# Reading a minibinder's interface with DinB

The binder covers a patch of the Paenibacillus damage-inducible protein DinB made of helices, two neighbouring strands and their loops. The patch mixes histidines, hydrophobic side chains and exposed backbone groups. The binder is a 65-residue miniprotein with three helices. Every structure and every effect on binding here comes from computation, not from laboratory measurement.

Target sequence: MKTIKCMMDHLYWADERILHALEEGEIKNKELLKLVRHVAVAEQVWLSRLQGKGSTQYSLWEEAEELASIRTMFEQNAEQYRTYIAGLEESELDVMIDYTNQSGVPFQTSVRDILLQVLLHGQYHRGQINRALRIESAEPVQVDYITFARLK

Starting binder: MKLEDYFTESQQALIRKFIAAMKARGLKGDRETIENLVFDVDQENFFLGLSYEEQLELLRDAFNQ

In the starting model, the binder's first helix lies along target Ser103, Val105 and Phe107. Its second helix spans the target's Gln102 loop, its Leu60 and Trp61 loop, and the helices carrying His38, His121 and His125. A binder loop passes target Tyr124, and the third helix meets target Lys34 and Trp61.

Each candidate is built on, and compared with, the best design so far, called the reference. Mutations are always in the binder.

## Candidate 1

Lys17Phe, Met22Val and Asp42Asn, binder against the target: a predicted regression from the reference. In the first helix, Phe17 still rests on target Val105 and Val22 on target Ser103. The visible change is in the second helix, where Asp42 hydrogen-bonds to target His38, His121 and His125, while the neutral Asn42 only grazes them. It is tempting to blame that loss, but a combined change cannot establish the cause.

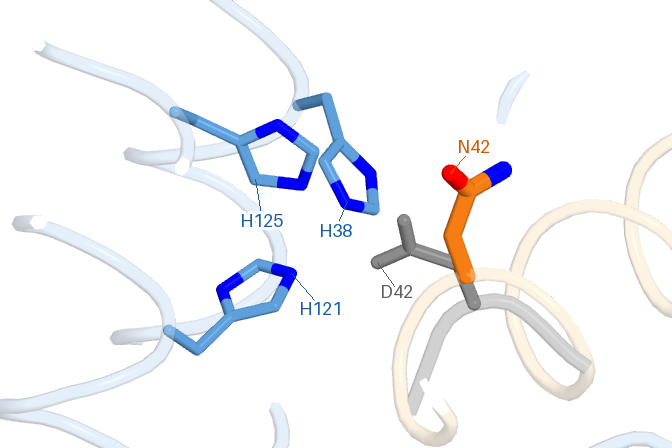
Asp42Asn beside target His38, His121 and His125, with the old side chain in gray, the new one in orange and target residues in blue. Here and below, any dashes link polar atoms that lie close in one sampled model; the discussion ignores those that don't recur across predictions.

## Candidate 2

The Asp42Asn variant is predicted to bind about as strongly as the reference. Asn42 again gives up the histidine bonds, but now leans on target Trp61. Binder Asn45 picks up target Tyr124 as binder Phe46 leaves it. A similarly sized polar residue thus seems tolerable, which suggests that candidate 1's loss involves its other mutations, alone or in combination with this one.

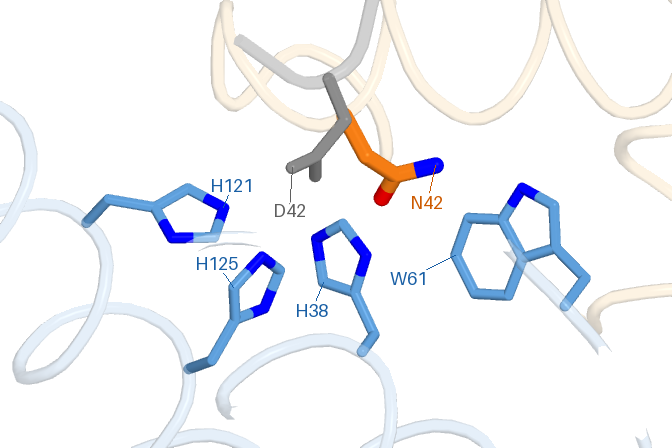
Asp42Asn with target His38, Trp61, His121 and His125.

## Candidate 3

The variant with Phe18His and Phe39Tyr is modelled as engaging the target far less strongly than the reference. No reliable bound arrangement emerges, so only the old contacts can guide us. Binder Phe18 covers target Ser103, Val105 and Phe107, while Phe39 nestles among target His38, Ala42, Val45, Leu60 and Gln102. Both mutations put polar atoms into largely hydrophobic surroundings, and either could be responsible.

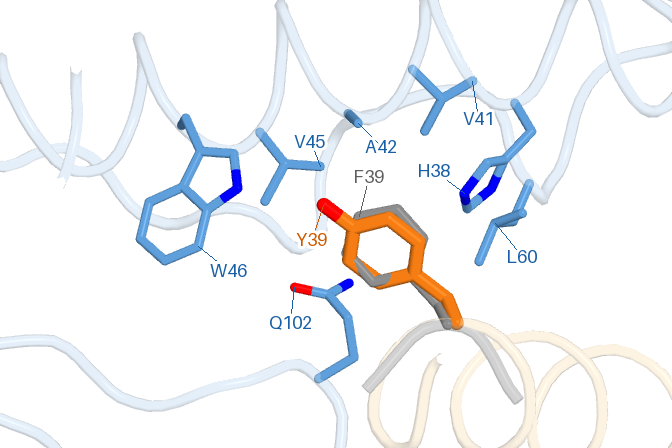
Phe39Tyr among target His38, Ala42, Val45, Leu60 and Gln102.

## Candidate 4

With Phe39Arg, Phe46Glu and Phe47Trp applied, binding is expected to be reduced. Of the old ring's partners, Arg39 keeps only target Leu60, and its charge is probably a poor match for that pocket. In the binder's loop, Glu46 loses the contact with target Tyr124, which Trp47, like Phe47, merely brushes. Binder Gln43 also trades hydrogen bonds with target Gln117 and His121 for one with Arg49.

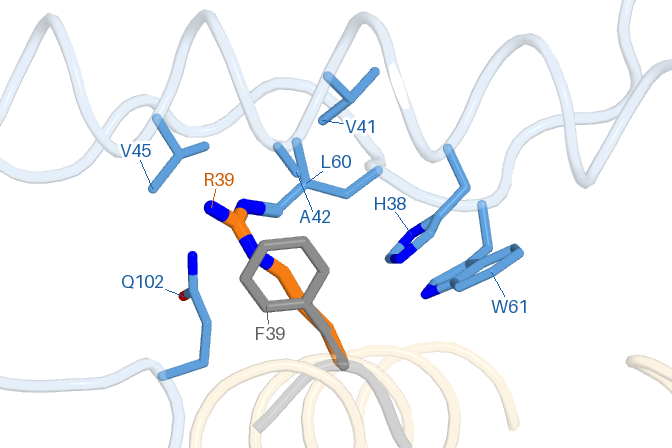
Phe39Arg near target His38, Val45, Leu60 and Trp61.

## Candidate 5

My read of the prediction for Asp40Tyr: probably a large loss in affinity. The model cannot place this binder with confidence. Binder Asp40, in the second helix, tucks against target Asn101 and Gln102, hydrogen-bonding to Ser103 and to the backbone of Gln102 and Ser103. A small carboxylate suits such a turn, whereas a bulky ring probably neither fits nor replaces those bonds. Here the mutation stands alone, so the effect belongs to it.

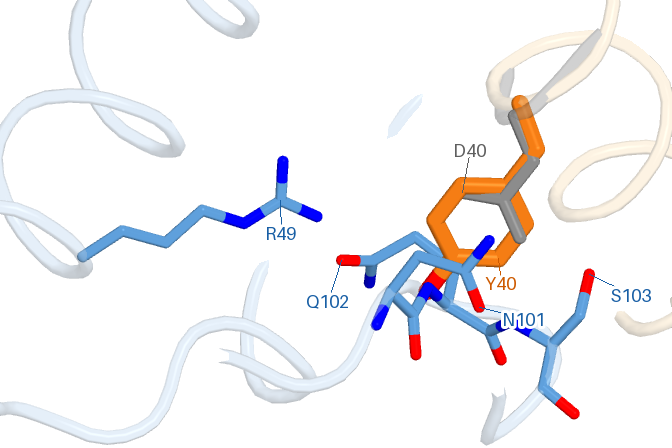
Asp40Tyr, laid onto the earlier design's pose, beside target Asn101, Gln102 and Ser103.

## Candidate 6

Met22Leu and Leu48Asp, binder against the target: a predicted improvement on the reference. Leu22 sits against target Ser103 much as methionine does. Loop residue Leu48 has no consistent partner, and Asp48 only skims target Tyr124, while binder Asp42 adds packing against target His38. Replacing a seemingly idle hydrophobic group with a polar one may help, but these small shifts do not clearly explain the gain. Both mutations carry forward into the new reference.

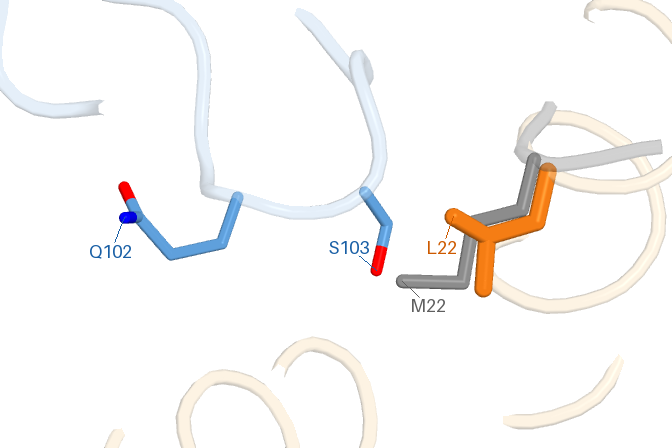
Met22Leu beside target Gln102 and Ser103.

## Candidate 7

The variant with Asn36Leu, Phe39Leu and Asp42Gln is predicted to bind less strongly. Leu36 adds a contact with target Leu60, but Leu39 retains only target Leu60 and Gln102, losing His38, Ala42, Val45 and Trp61. The longer Gln42 bonds to target His38 and Trp61, abandoning His121 and His125. Binder Glu35 and Val38 also let go of Trp61. An underfilled pocket is one plausible cause among several.

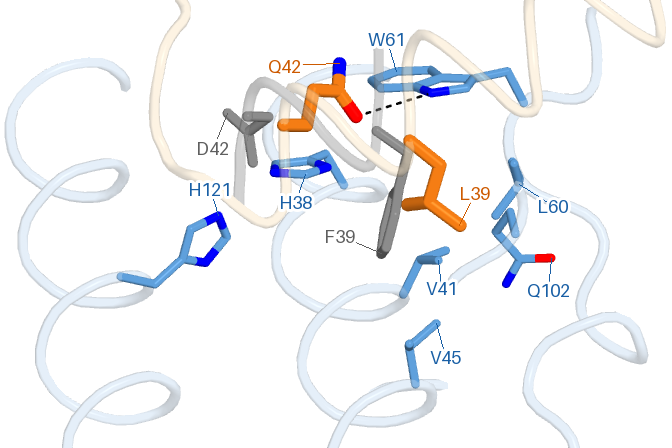
Phe39Leu and Asp42Gln near target His38, Val45, Leu60, Trp61 and His121.

## Candidate 8

The variant with Lys17Arg and Ala21Val engages the target about as strongly as the reference in the model. Along the first helix, Val21 settles onto target Gly104 and Val105, while Arg17 loosens the contact that lysine makes with Val105. The changes may cancel, or both may matter little. Neither is kept.

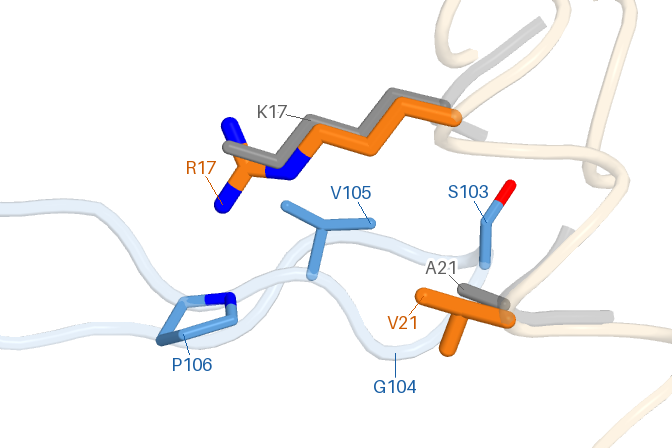
Ala21Val and Lys17Arg beside target Ser103, Gly104, Val105 and Pro106.

## Candidate 9

With Glu57Arg applied, predicted binding is maintained. Neither side chain at this third-helix position makes lasting contact with the target, which is probably why even a charge reversal passes unnoticed. The reference stays.

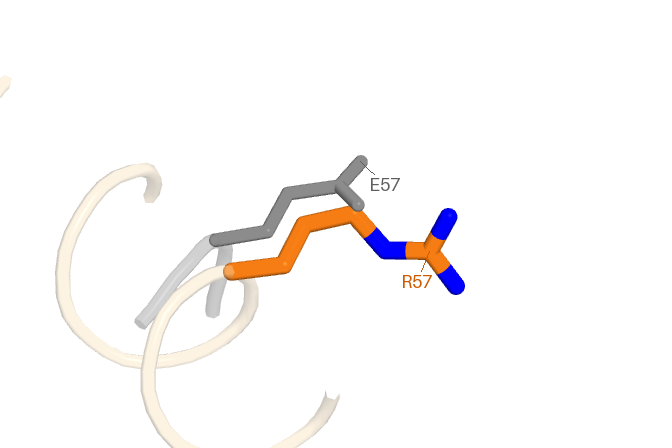
Glu57Arg, with no target residue close enough to draw.

## Candidate 10

My read of the prediction for Glu9Pro: probably no real difference in affinity. Neither residue holds a target contact. Proline usually disrupts helices, but position 9 lies near the start of the first helix, where it is more easily accommodated. The mutation is not kept.

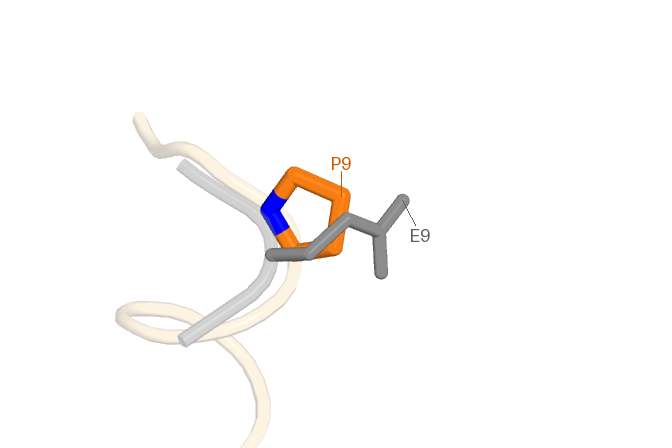
Glu9Pro, with no target residue near enough to show.

## Candidate 11

Leu22Thr and Phe39Ile, binder against the target: a predicted step back from the reference. Thr22 gains a hydrogen bond to target Ser103, though binder Arg25 loses its bond to that residue's backbone. Ile39, like leucine earlier, reaches only target Leu60 and Gln102, and the hold of binder Glu35 and Val38 on target Trp61 weakens. The recurring pattern suggests that position 39 needs a ring's reach as well as its hydrophobicity, although Thr22 may contribute.

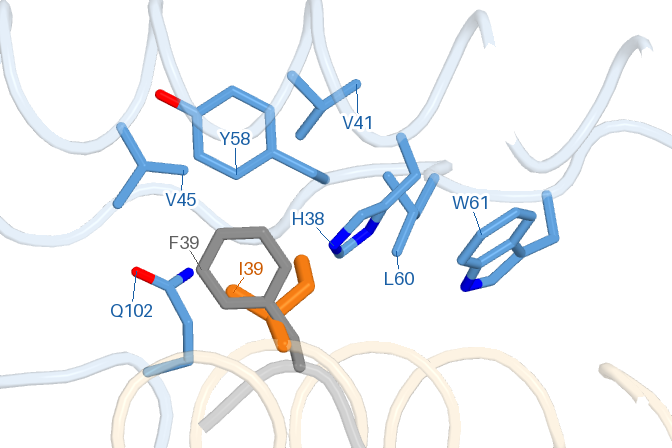
Phe39Ile among target His38, Val45, Leu60, Trp61 and Gln102.

## Candidate 12

The variant with Asp42Trp and Ser51Ile is expected to bind less strongly. Trp42 lies against target Leu35 and His38 but makes none of aspartate's histidine bonds, and neighbouring binder Gln43 loses hydrogen bonds to target Gln117 and His121. In the loop, Ile51 gains contact with target Glu31. The added packing apparently fails to make up for the disturbed polar network.

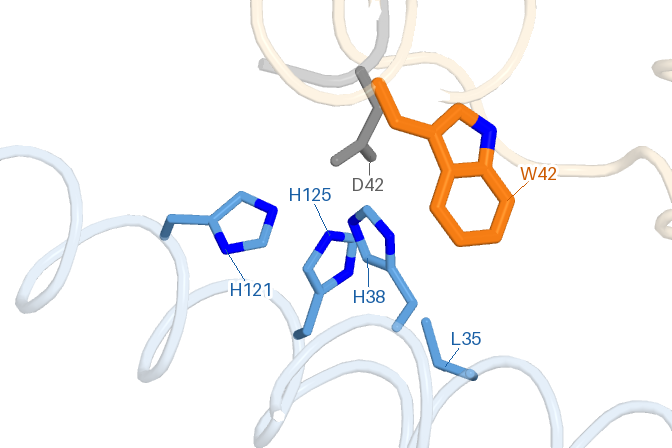
Asp42Trp beside target Leu35, His38, His121 and His125.

## Candidate 13

The variant with Glu35Ile, Asp40Leu and Asp42His is modelled as engaging the target far less strongly than the reference. No trustworthy complex emerges. The second helix loses carboxylates at several contact points: Glu35 against target Trp61, Asp40 at the target's Asn101–Ser103 turn, and Asp42 at the histidines. Leucine cannot supply Asp40's side-chain bonds, so the result agrees with candidate 5 without isolating that position.

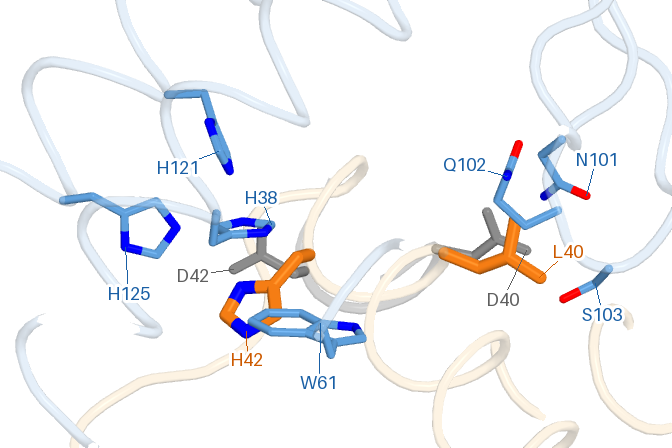
Asp40Leu and Asp42His, laid onto the earlier design's pose, near target His38, Gln102, Ser103, His121 and His125.

## Candidate 14

With Phe18Trp, Glu44Pro and Tyr52Phe applied, binding is expected to be reduced. Despite its size, Trp18 touches only target Val105, losing Ser103 and Phe107. Pro44 may distort the end of the second helix, where binder Gln43 loses hydrogen bonds to target Trp46 and Gln117. Phe52 preserves tyrosine's contacts with target Glu31, Lys34 and Trp61, making it the least likely culprit.

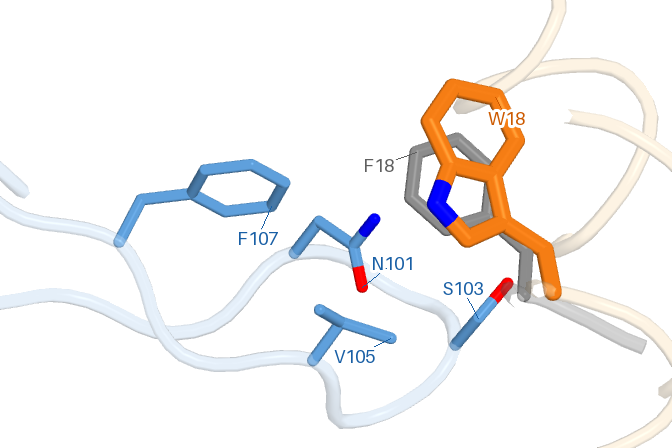
Phe18Trp beside target Ser103, Val105 and Phe107.

## Candidate 15

My read of the prediction for Phe46Gly: probably a gain in affinity. Binder Phe46 rests on target Tyr124 in the starting design, but has no stable partner in the current reference. Gly46 only grazes Tyr124, so contacts do not explain the gain. Glycine may let the loop adopt a more comfortable shape, or simply remove an unused ring. This candidate becomes the reference.

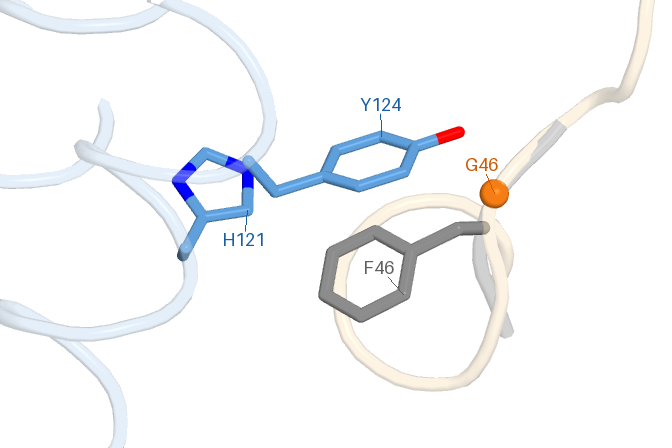
Phe46Gly near target His121 and Tyr124.

## Candidate 16

Asp42Val, binder against the target: a large predicted regression from the reference. Val42 hardly reaches target His38, His121 and His125, and the backbone of binder Glu35 loses its hydrogen bond to target Trp61. Since asparagine also gives up the histidine bonds with no apparent cost, their loss is probably not the whole story. A nonpolar, beta-branched residue may suit both this polar site and the binder's helix poorly.

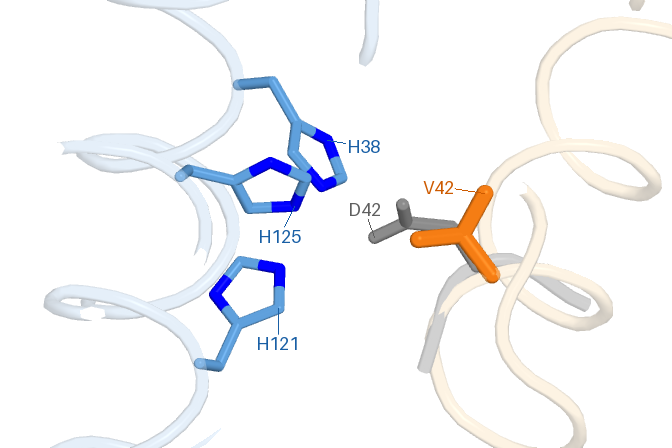
Asp42Val facing target His38, His121 and His125.

## Candidate 17

The variant with Ile15Val, Asn36Ala and Phe47Met is predicted to bind more strongly. Position 15 stays clear of the target, and Met47 skims target Tyr124 as phenylalanine does. Ala36 largely withdraws from target Leu60 and Gln102, against which Asn36 packs. The new interaction appears elsewhere: binder Asp48 now hydrogen-bonds to target Gln128. Trimming side chains may let the binder settle better, though no single mutation can take the credit. All of them enter the reference.

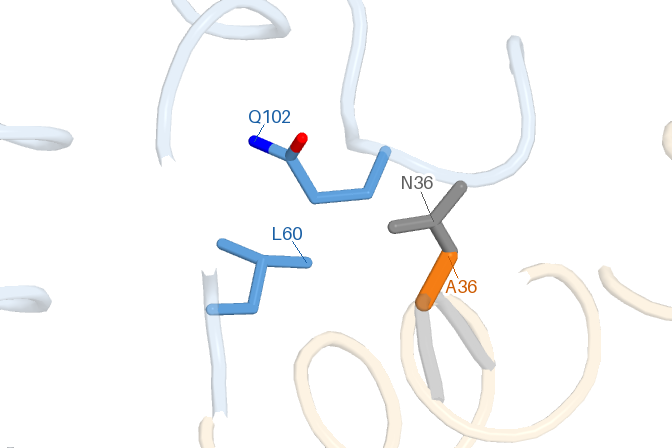
Asn36Ala beside target Leu60 and Gln102.

## Candidate 18

The variant with Ala36Asn and Asp48Ile engages the target less strongly than the reference in the model. Asn36 regains its packing on target Leu60 and Gln102, while Ile48 cannot keep the hydrogen bond to target Gln128. Binder Asp40 also loses a bond to target Asn101, and a new salt bridge between binder Glu44 and target Arg49 does not rescue the result. Both positions return to their starting chemistry, so either could account for the loss.

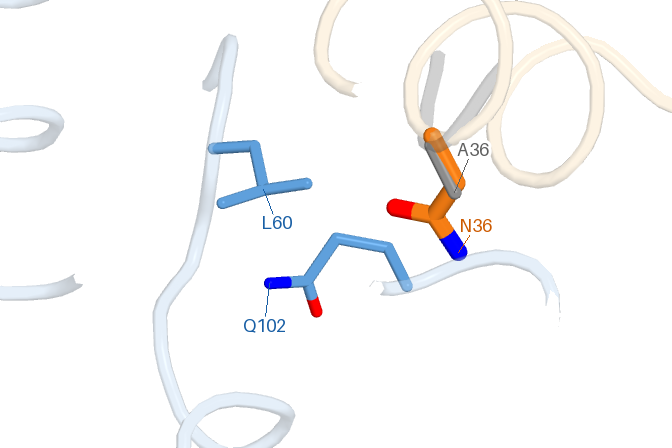
Ala36Asn beside target Leu60 and Gln102.

## Candidate 19

With Met47Leu and Tyr52Glu applied, predicted binding is reduced. Leu47 remains at the fringe of target Tyr124. In the third helix, Glu52 forms a salt bridge with target Lys34, but gives up the packing on Trp61 and the backbone bond to Glu31, and brings its negative charge close to Glu31. Binder Asp48 also loses target Gln128. The salt bridge seems a poor trade for the ring.

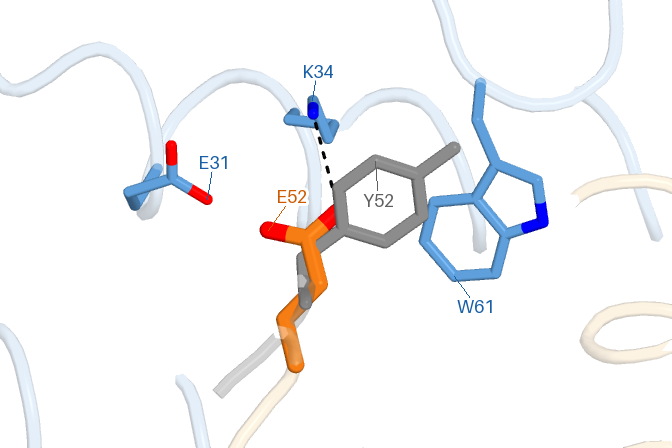
Tyr52Glu among target Glu31, Lys34 and Trp61.

## What this target wants

The best design is candidate 17, which carries Ile15Val, Met22Leu, Asn36Ala, Phe46Gly, Phe47Met and Leu48Asp. It is predicted to bind far better than the starting design, with a confidently modelled interface.

Final binder: MKLEDYFTESQQALVRKFIAALKARGLKGDRETIEALVFDVDQENGMDGLSYEEQLELLRDAFNQ

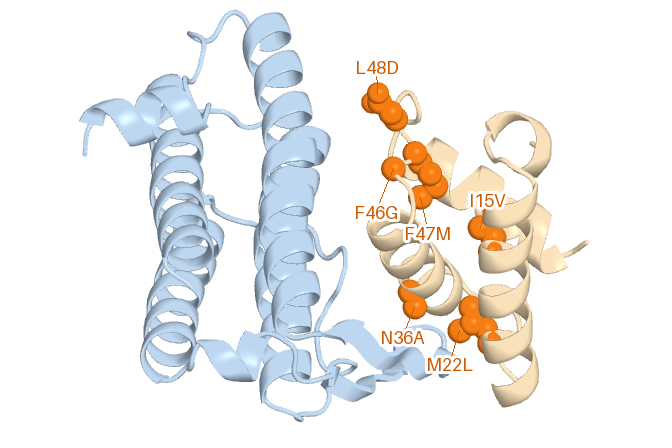
The final complex, with the target in pale blue, the binder in pale orange and side chains that differ from the start as orange spheres.

The predictions favor a second helix that pairs a hydrophobic anchor with small polar groups. Binder Phe39 fills the pocket around target Val45 and Leu60; every replacement fares worse, though always alongside other mutations. Asp40 fits the target's Asn101–Ser103 turn, and Asp42 meets the histidines, where asparagine is also tolerated. Gln43, never itself mutated, bonds to target Trp46, Gln117 and His121.

On the flanks, the models favor Phe18 over target Val105 and Phe107, supported by Lys17, Leu22 and Arg25 around the same turn. They also favor an aromatic residue at position 52, which joins binder Glu35 and Val38 around target Trp61. The predicted gains come at the margins: glycine at 46 and, as parts of combined changes, alanine at 36 and an aspartate at 48 that reaches target Gln128.

The predictions argue against bulky or hydrophobic residues at 40 and 42, against shrinking Phe39 or making it polar, and against trading an aromatic contact for a salt bridge beside a like charge.